The binder covers a mostly helical surface of a tetratricopeptide repeat protein from unclassified Acidobacteriota, in which nonpolar side chains lie beside asparagines and acidic residues. The binder is a 64-residue minibinder with three helices. All structures and all shifts in binding described here come from computation, not experiment.

Target sequence, possibly one domain of the protein: MAIYERGLEALQRHDYEGAGNLFDSVLRQYPEEKELHERVRLYLNICQRQVKPRESSPQTVDERLYAATLAINGGQYDQAIAHLRLVRDEDPDNDHALYMLAVAHAQRDEHAEAVAHLERAIALNHENRALARNDPDLEPLRDDESFRAALEAPPLAPRSPHPRRPFKSRTAR

Starting binder: SDEELDEIVQVVFELADESGMGPHEGRLLVRRVLAEVKEMRKRGEPPPNYDEIKKLVYRILEEQ

Here is the predicted structure of the unmutated complex.
Amino acid sequence: MAIYERGLEALQRHDYEGAGNLFDSVLRQYPEEKELHERVRLYLNICQRQVKPRESSPQTVDERLYAATLAINGGQYDQAIAHLRLVRDEDPDNDHALYMLAVAHAQRDEHAEAVAHLERAIALNHENRALARNDPDLEPLRDDESFRAALEAPPLAPRSPHPRRPFKSRTAR
Amino acid sequence: SDEELDEIVQVVFELADESGMGPHEGRLLVRRVLAEVKEMRKRGEPPPNYDEIKKLVYRILEEQ
Repeated sequence: MAIYERGLEALQRHDYEGAGNLFDSVLRQYPEEKELHERVRLYLNICQRQVKPRESSPQTVDERLYAATLAINGGQYDQAIAHLRLVRDEDPDNDHALYMLAVAHAQRDEHAEAVAHLERAIALNHENRALARNDPDLEPLRDDESFRAALEAPPLAPRSPHPRRPFKSRTAR
Repeated sequence: SDEELDEIVQVVFELADESGMGPHEGRLLVRRVLAEVKEMRKRGEPPPNYDEIKKLVYRILEEQ
């Protein structure tokens, strides 16, 4: 289906409005393709979340986190930090807000601030360490000594990421 | 385990990138997947393999 593949290509380019329009066309042109519709609806949900317009000032923690998400995606890191500081002030143990602060500061090349917030987020929820090890938005920190220490990163190449691979010793090779 | 956690997170980020998601949407997806894996563990289920992670990701993206 050429329209469906064009929608996937637009999605890969982060053209969420174009992808959304193409996926809507798939639903209209192939109304009896149930399995295709299930996949298309998943992609439409992604597109709609990314395109949602700004309307009013965020008032709740969830609204502020969402506004910070949009700001980070738009490269407006100062706005993201402003929203996230309000979340931190109301809920100091919100590890999600602390992680997003780390991302925003990393994107501004504010390494010390980024690592400080990341360390706090990891202390609250150790899953944030695994998340940070694989997060492309933290790439600017890759050579920072404090960042590497926070991730417990080894100096060696990483192991294979595939879950189907059984555990194997490297000592025999 | 930390090794299994790293593998799940890495797979989910790869799937998110292949689907054209930005890094932030990928992070949200990872958090949702890890929450589901925690529920699977509470039920005594084994950790998901690659295909099971992929199905879980597509189900989550369909909104719950």

In the starting model, the binder's first helix runs along the target from Glu127 to Pro136. Its second helix touches the same stretch and also reaches target Thr69, Asp95, His96, Tyr99, Val103 and Asp137. Each mutant is built on, and compared with, the best design so far, called the parent.

## Mutant 1: F13K/P23Y

F13K/P23Y is predicted to weaken binding greatly. In the parent, binder Phe13 in the first helix lies against target Leu131, Asn134, Asp135 and Pro136, while Pro23 in the second helix meets Pro136 and Asp137. The mutant cannot be placed reliably on the target, so its contacts are unknown. Lysine may be a poor substitute for the aromatic ring, or tyrosine may crowd the proline's site. The starting design remains the parent.

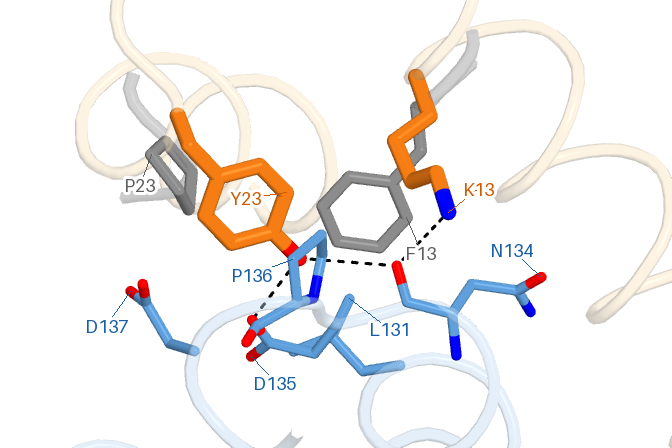
F13K/P23Y beside target Leu131 and Asn134 to Asp137, with old side chains gray, new ones orange and target residues blue. Each close-up shows one of several predicted models, with close polar atoms joined by dashes; the discussion ignores those that don't recur across predictions.

## Mutant 2: I53V

I53V ranks about level with the parent. Neither isoleucine nor the smaller valine makes lasting contact with the target from this third-helix position. The binder shifts, and its His24 gains packing against target Ile72 and a hydrogen bond to Asp137, without evident benefit. The change is not kept.

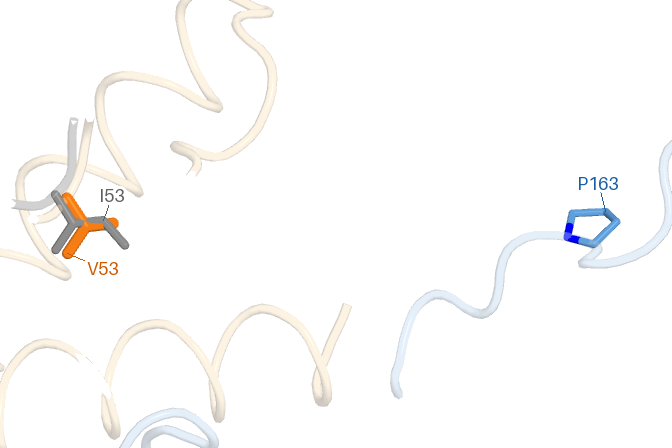
I53V, shown with target Pro163.

## Mutant 3: Y58R/E62A

Y58R/E62A is expected to leave affinity essentially unaltered. Both positions are in the third helix, and neither engages the target consistently before or after. Although the pair makes the binder more positive and its pose shifts, the distance from the interface probably makes this unimportant. The parent stays.

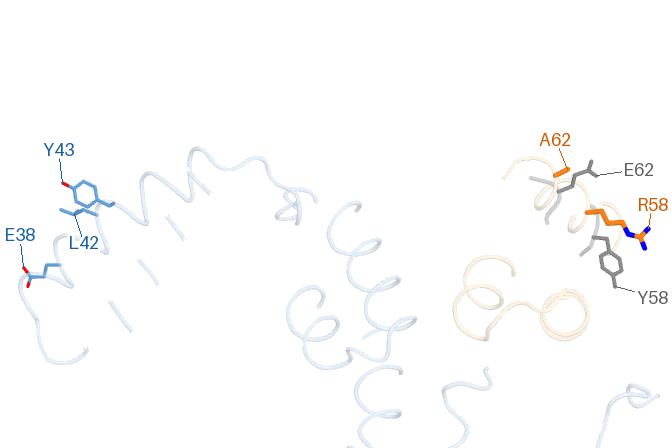
Y58R/E62A, shown with target Glu38, Leu42 and Tyr43.

## Mutant 4: V9H/E63Y

With V9H/E63Y, the modelled interface deteriorates sharply. Binder Val9 normally fits against target Ala130, Leu131 and Asn134, whereas Glu63 in the third helix has no regular partner on the target. No dependable pose emerges for the mutant. A larger, polar histidine in the valine's compact site is the likelier cause, although it is not tested alone. Both changes are discarded.

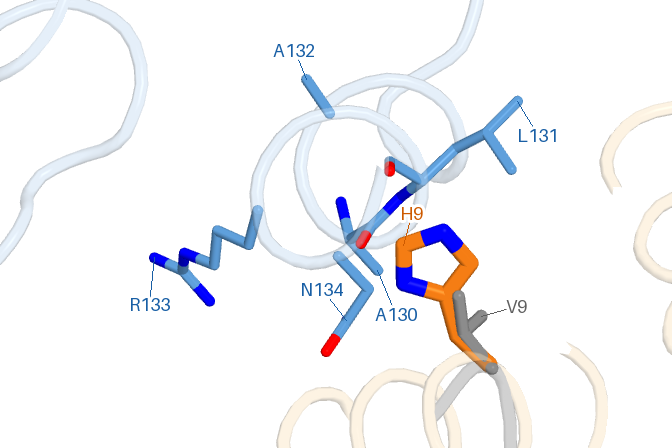
V9H laid onto the parent's pose, with target Ala130 to Asn134.

## Mutant 5: E3Q/Y50D

E3Q/Y50D makes no appreciable difference to predicted binding. Position 3, in the binder's opening loop, loses a negative charge, and position 50, in the third helix, gains one. The pose moves, but neither the old nor the new residues hold on to the target. Neither change is retained.

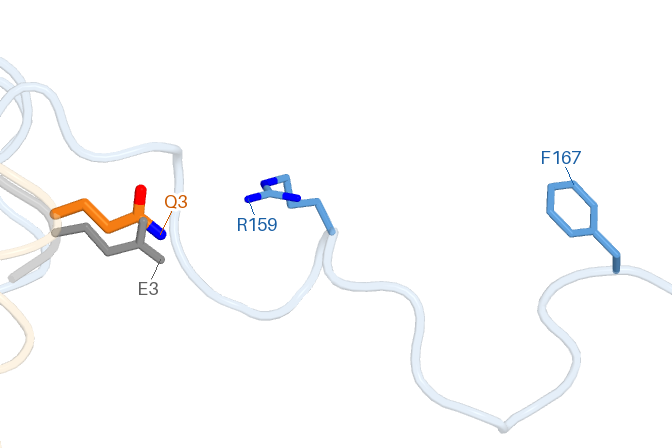
E3Q, shown with target Arg159 and Phe167.

## Mutant 6: R27K/R31M

R27K/R31M is expected to reduce affinity. In the second helix, binder Arg27 forms salt bridges with target Asp135 and Asp137 and lies against Tyr99, Val103 and Leu131. Lysine keeps the salt bridges but exchanges that packing for contact with Met100. Binder Arg31 pairs with target Asp95, touches His96 and hydrogen-bonds to Asn128; methionine keeps His96 and adds Leu131, but loses the polar interactions.

As the binder shifts, its Pro23 leaves target Pro136 and Asp137. New hydrogen bonds from binder Asp6 and Gln10 to Asn134, and packing of His24 on Ile72, apparently do not compensate. Preserving the charge at position 27 is thus not enough to sustain this pair, which is dropped.

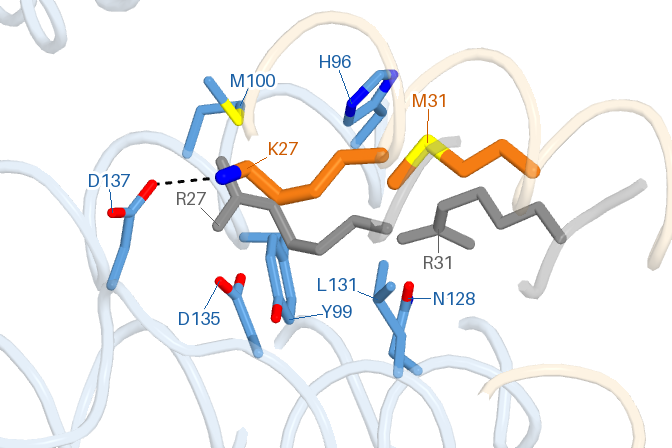
R27K/R31M with target His96, Tyr99, Met100, Asn128, Leu131, Asp135 and Asp137.

## Mutant 7: H24V

H24V is predicted to strengthen binding. Histidine at this second-helix position touches target Thr69, whereas valine rests against Asn73 in a shifted pose. Binder Arg27 stops packing against Asp135 but keeps its salt bridge. A compact, nonpolar side chain may sit more easily against this target helix than an imidazole ring, though the contacts alone do not explain the gain. This mutant becomes the parent.

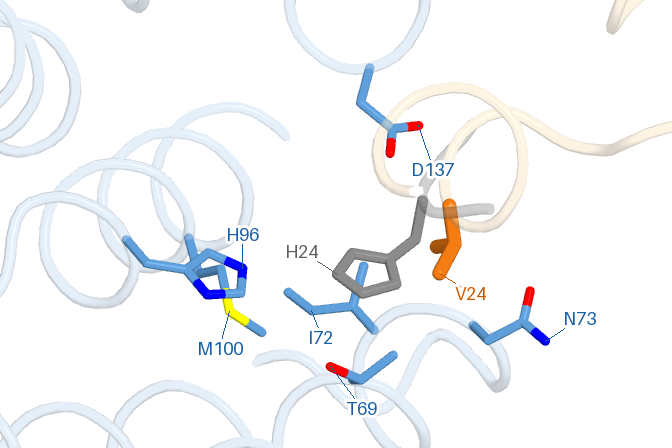
H24V with target Thr69, Ile72, Asn73, His96, Met100 and Asp137.

## Mutant 8: E3M/L34F

The modelled interface improves with E3M/L34F. Met3, like the glutamate it replaces, has no persistent target contact. Phe34 in the second helix lies against target Glu127 as leucine did, and its broad ring may cover more of the glutamate's aliphatic portion. Elsewhere, binder Asp6 gains contact with Ala130, Gln10 hydrogen-bonds to Asn134, and Arg27 packs against Asp135 again. Phe34 is the more plausible contributor, but the changes are not separated. Both pass into the new parent.

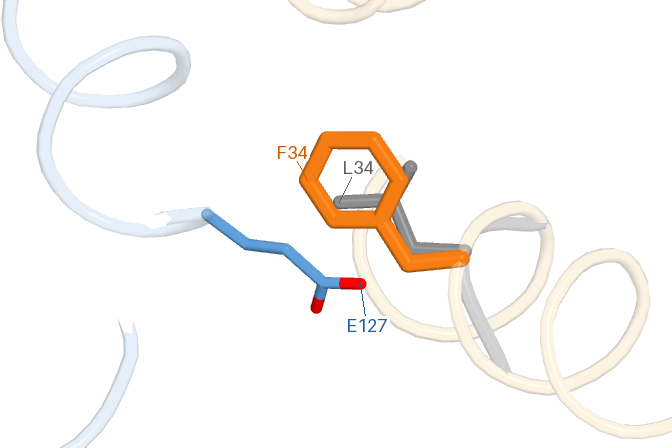
L34F beside target Glu127, with the old binder laid onto the new pose.

## Mutant 9: D6Y/P23F

D6Y/P23F ranks worse than the parent. The binder adopts a different pose altogether. In the first helix, Asp6 had touched target Ala130 and formed a salt bridge with Arg133; Tyr6 instead meets target Tyr66, Ala67 and Leu70 and hydrogen-bonds to the backbone of target Glu63. Binder Phe23 sits against Leu65, His96 and Met100, away from the proline's partners Pro136 and Asp137. Losing the salt bridge, adding bulk at position 23, or both may disfavor the original arrangement. The pair is set aside.

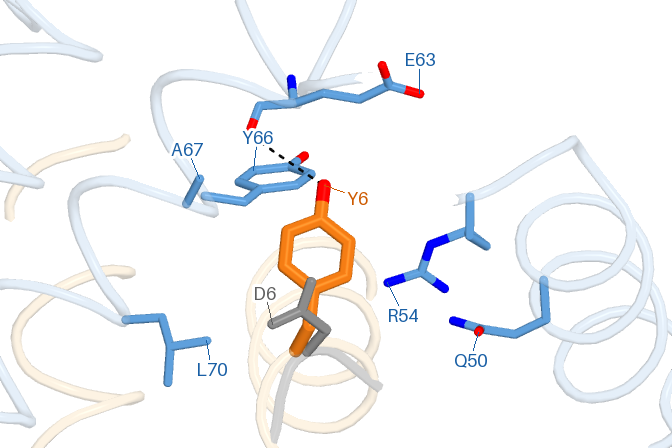
D6Y with target Gln50, Arg54, Glu63, Tyr66, Ala67 and Leu70, the old binder laid onto the new pose.

## Mutant 10: F13L/L61Y

F13L/L61Y is predicted to weaken binding. Binder Leu13 retains contact with target Asn134 but no longer reaches Leu131, Asp135 or Pro136, and Arg27 loses its packing on Asp135 as the pose shifts. Position 61, in the third helix, stays out of the interface with either residue. Together with the earlier lysine mutant, this suggests that the site needs a broad ring, although neither mutant changes position 13 alone. The parent is retained.

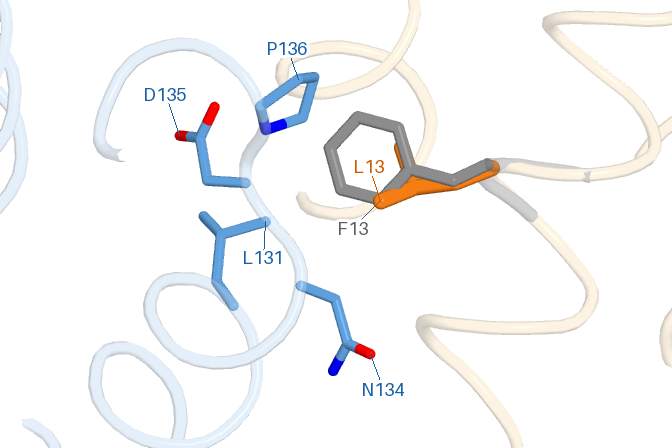
F13L with target Leu131, Asn134, Asp135 and Pro136.

## Mutant 11: P23T/R31W

P23T/R31W is expected to enhance affinity. Binder Thr23 keeps the proline's contact with target Pro136 and hydrogen-bonds to Asp137, an interaction suited to its hydroxyl group. Trp31 gives up the arginine's salt bridge to Asp95 but preserves the His96 contact and the hydrogen bond to Asn128, while spreading over Tyr99, Met100 and Leu131. Its indole offers both a wide nonpolar face and a hydrogen-bond donor, a combination that the methionine tried earlier lacks.

Binder Asp6 also gains a hydrogen bond to Asn134, while Arg27 ceases to pack on Asp135. Either change could account for the predicted gain, and both are carried forward in the new parent.

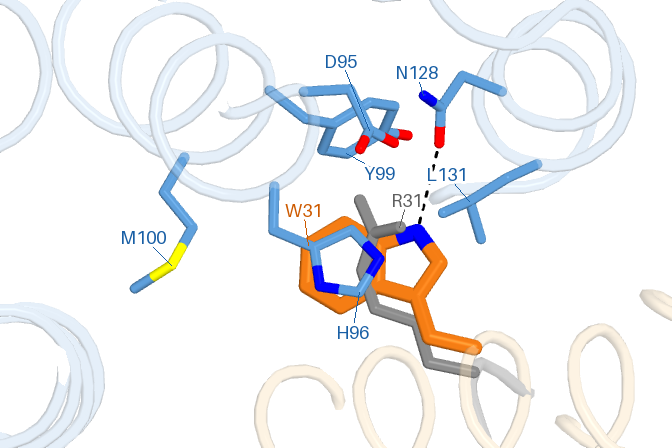
R31W with target Asp95, His96, Tyr99, Met100, Asn128 and Leu131.

## Mutant 12: Q10R

Predicted binding holds about steady with Q10R. Binder Gln10, in the first helix, both touches and hydrogen-bonds to target Asn134, whereas arginine only touches it. The hydrogen bond therefore seems to contribute little, perhaps because water can readily take its place. Glutamine stays.

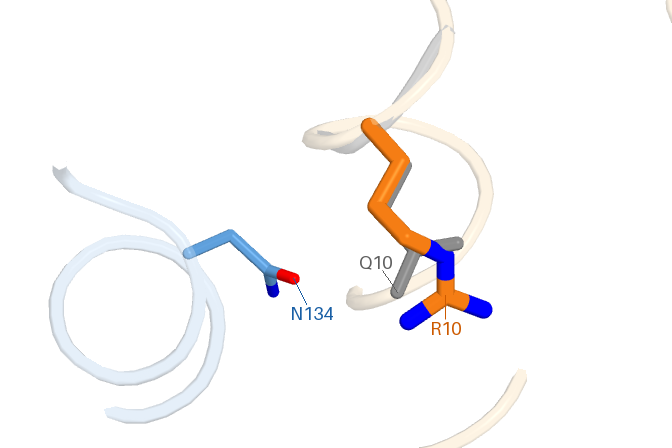
Q10R beside target Asn134.

## Mutant 13: D2E/K38R

D2E/K38R ranks much the same as the parent. Position 2, in the opening loop, makes no sustained target contact as either acid. In the second helix, Arg38 reaches target Glu127 and forms a salt bridge that lysine did not. An exposed ion pair may barely repay the cost of shedding water and ordering a long side chain. Neither change is adopted.

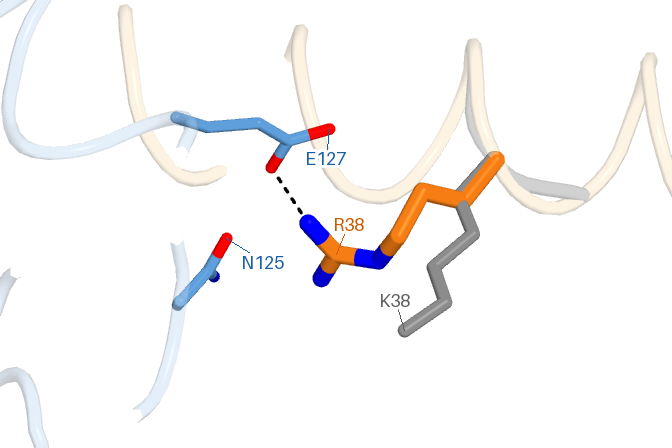
K38R with target Asn125 and Glu127, the old binder laid onto the new pose.

## Mutant 14: D2E/Q10R

The modelled interface is neither clearly better nor worse with D2E/Q10R. Binder Glu2 again finds no stable partner, and Arg10 again lies against target Asn134 without the glutamine's hydrogen bond. This matches Q10R alone, implying that the longer acid at position 2 adds nothing. The parent stands.

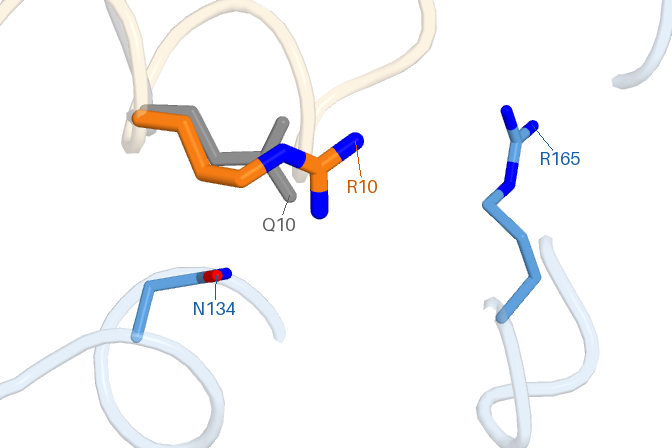
Q10R with target Asn134 and Arg165, the old binder laid onto the new pose.

## Mutant 15: K38R

K38R alone is expected to have little effect on affinity. The pose shifts, and binder Arg38 once more contacts target Glu127 and forms the salt bridge. That interaction thus brings no evident advantage with or without D2E, and lysine is kept.

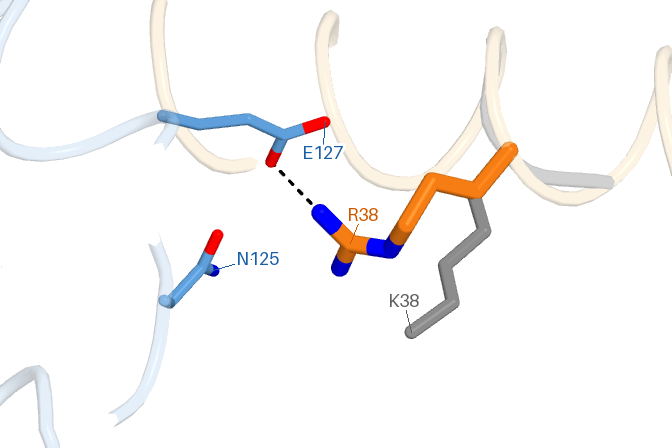
K38R by itself near target Asn125 and Glu127, with the old binder laid onto the new pose.

## Mutant 16: L5K/T23D

L5K/T23D is predicted to weaken binding. In the first helix, Lys5 touches target Glu127 as leucine did, but forms no salt bridge despite its opposite charge. Binder Asp23 still meets Pro136 in a shifted pose, but replaces the threonine's hydrogen bond with a negative charge close to target Asp137. Repulsion is a likely explanation, though the loss of leucine may contribute. Both changes are rejected.

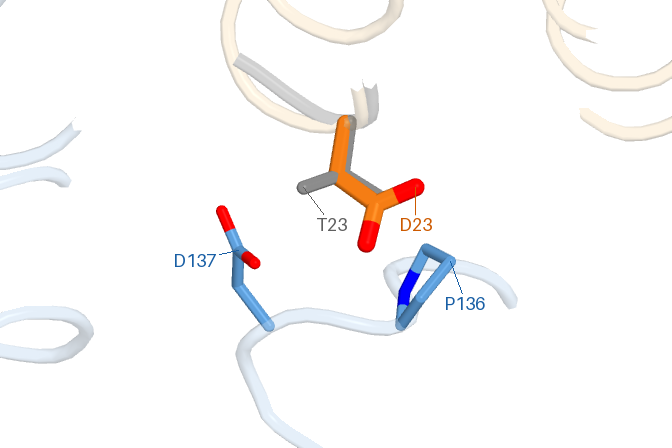
T23D with target Pro136 and Asp137, the old binder laid onto the new pose.

## The final design

The best design overall is mutant 11, which carries E3M/P23T/H24V/R31W/L34F. It ranks far better than the starting binder, and its interface is predicted with confidence.

Final sequence: SDMELDEIVQVVFELADESGMGTVEGRLLVWRVFAEVKEMRKRGEPPPNYDEIKKLVYRILEEQ

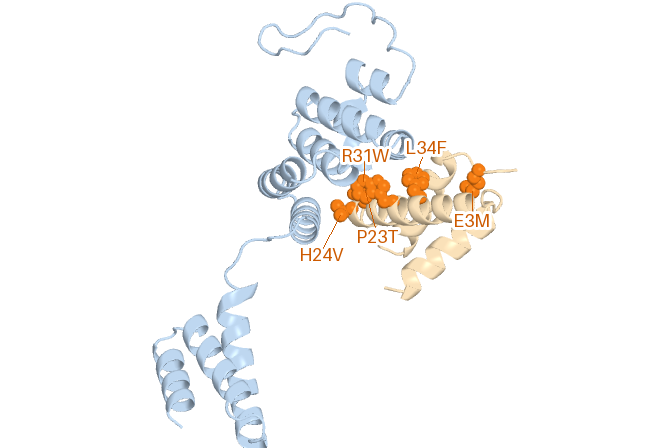
The whole final complex, with the target pale blue, the binder pale orange and side chains that differ from the start as orange spheres.

## What the target wants from a binder

The predictions favor nonpolar cover around target Leu131, supplied by binder Val9, Phe13, Val30 and Trp31. Position 9 appears to need a compact side chain, position 13 a ring that extends to Pro136, and position 31 a broad one that spans His96, Tyr99 and Met100 while hydrogen-bonding to Asn128. Binder Leu5 and Phe34 cover target Glu127. Val24, the only improvement isolated by a single change, ends up against Ile72 and Asn73.

Among polar residues, the models favor keeping binder Arg27, which pairs with target Asp135 and Asp137 while packing on Tyr99, Val103 and Leu131, and Asp6, which meets Arg133 and Asn134. Position 23 seems best served by a small, uncharged residue able to donate a hydrogen bond to Asp137.

The predictions argue against an aromatic or acidic residue at position 23, histidine at 9, and leucine or lysine at 13, although each was tried only alongside another change. Arginine at 10 or 38, and the changes tried in the third helix, offer no computed advantage.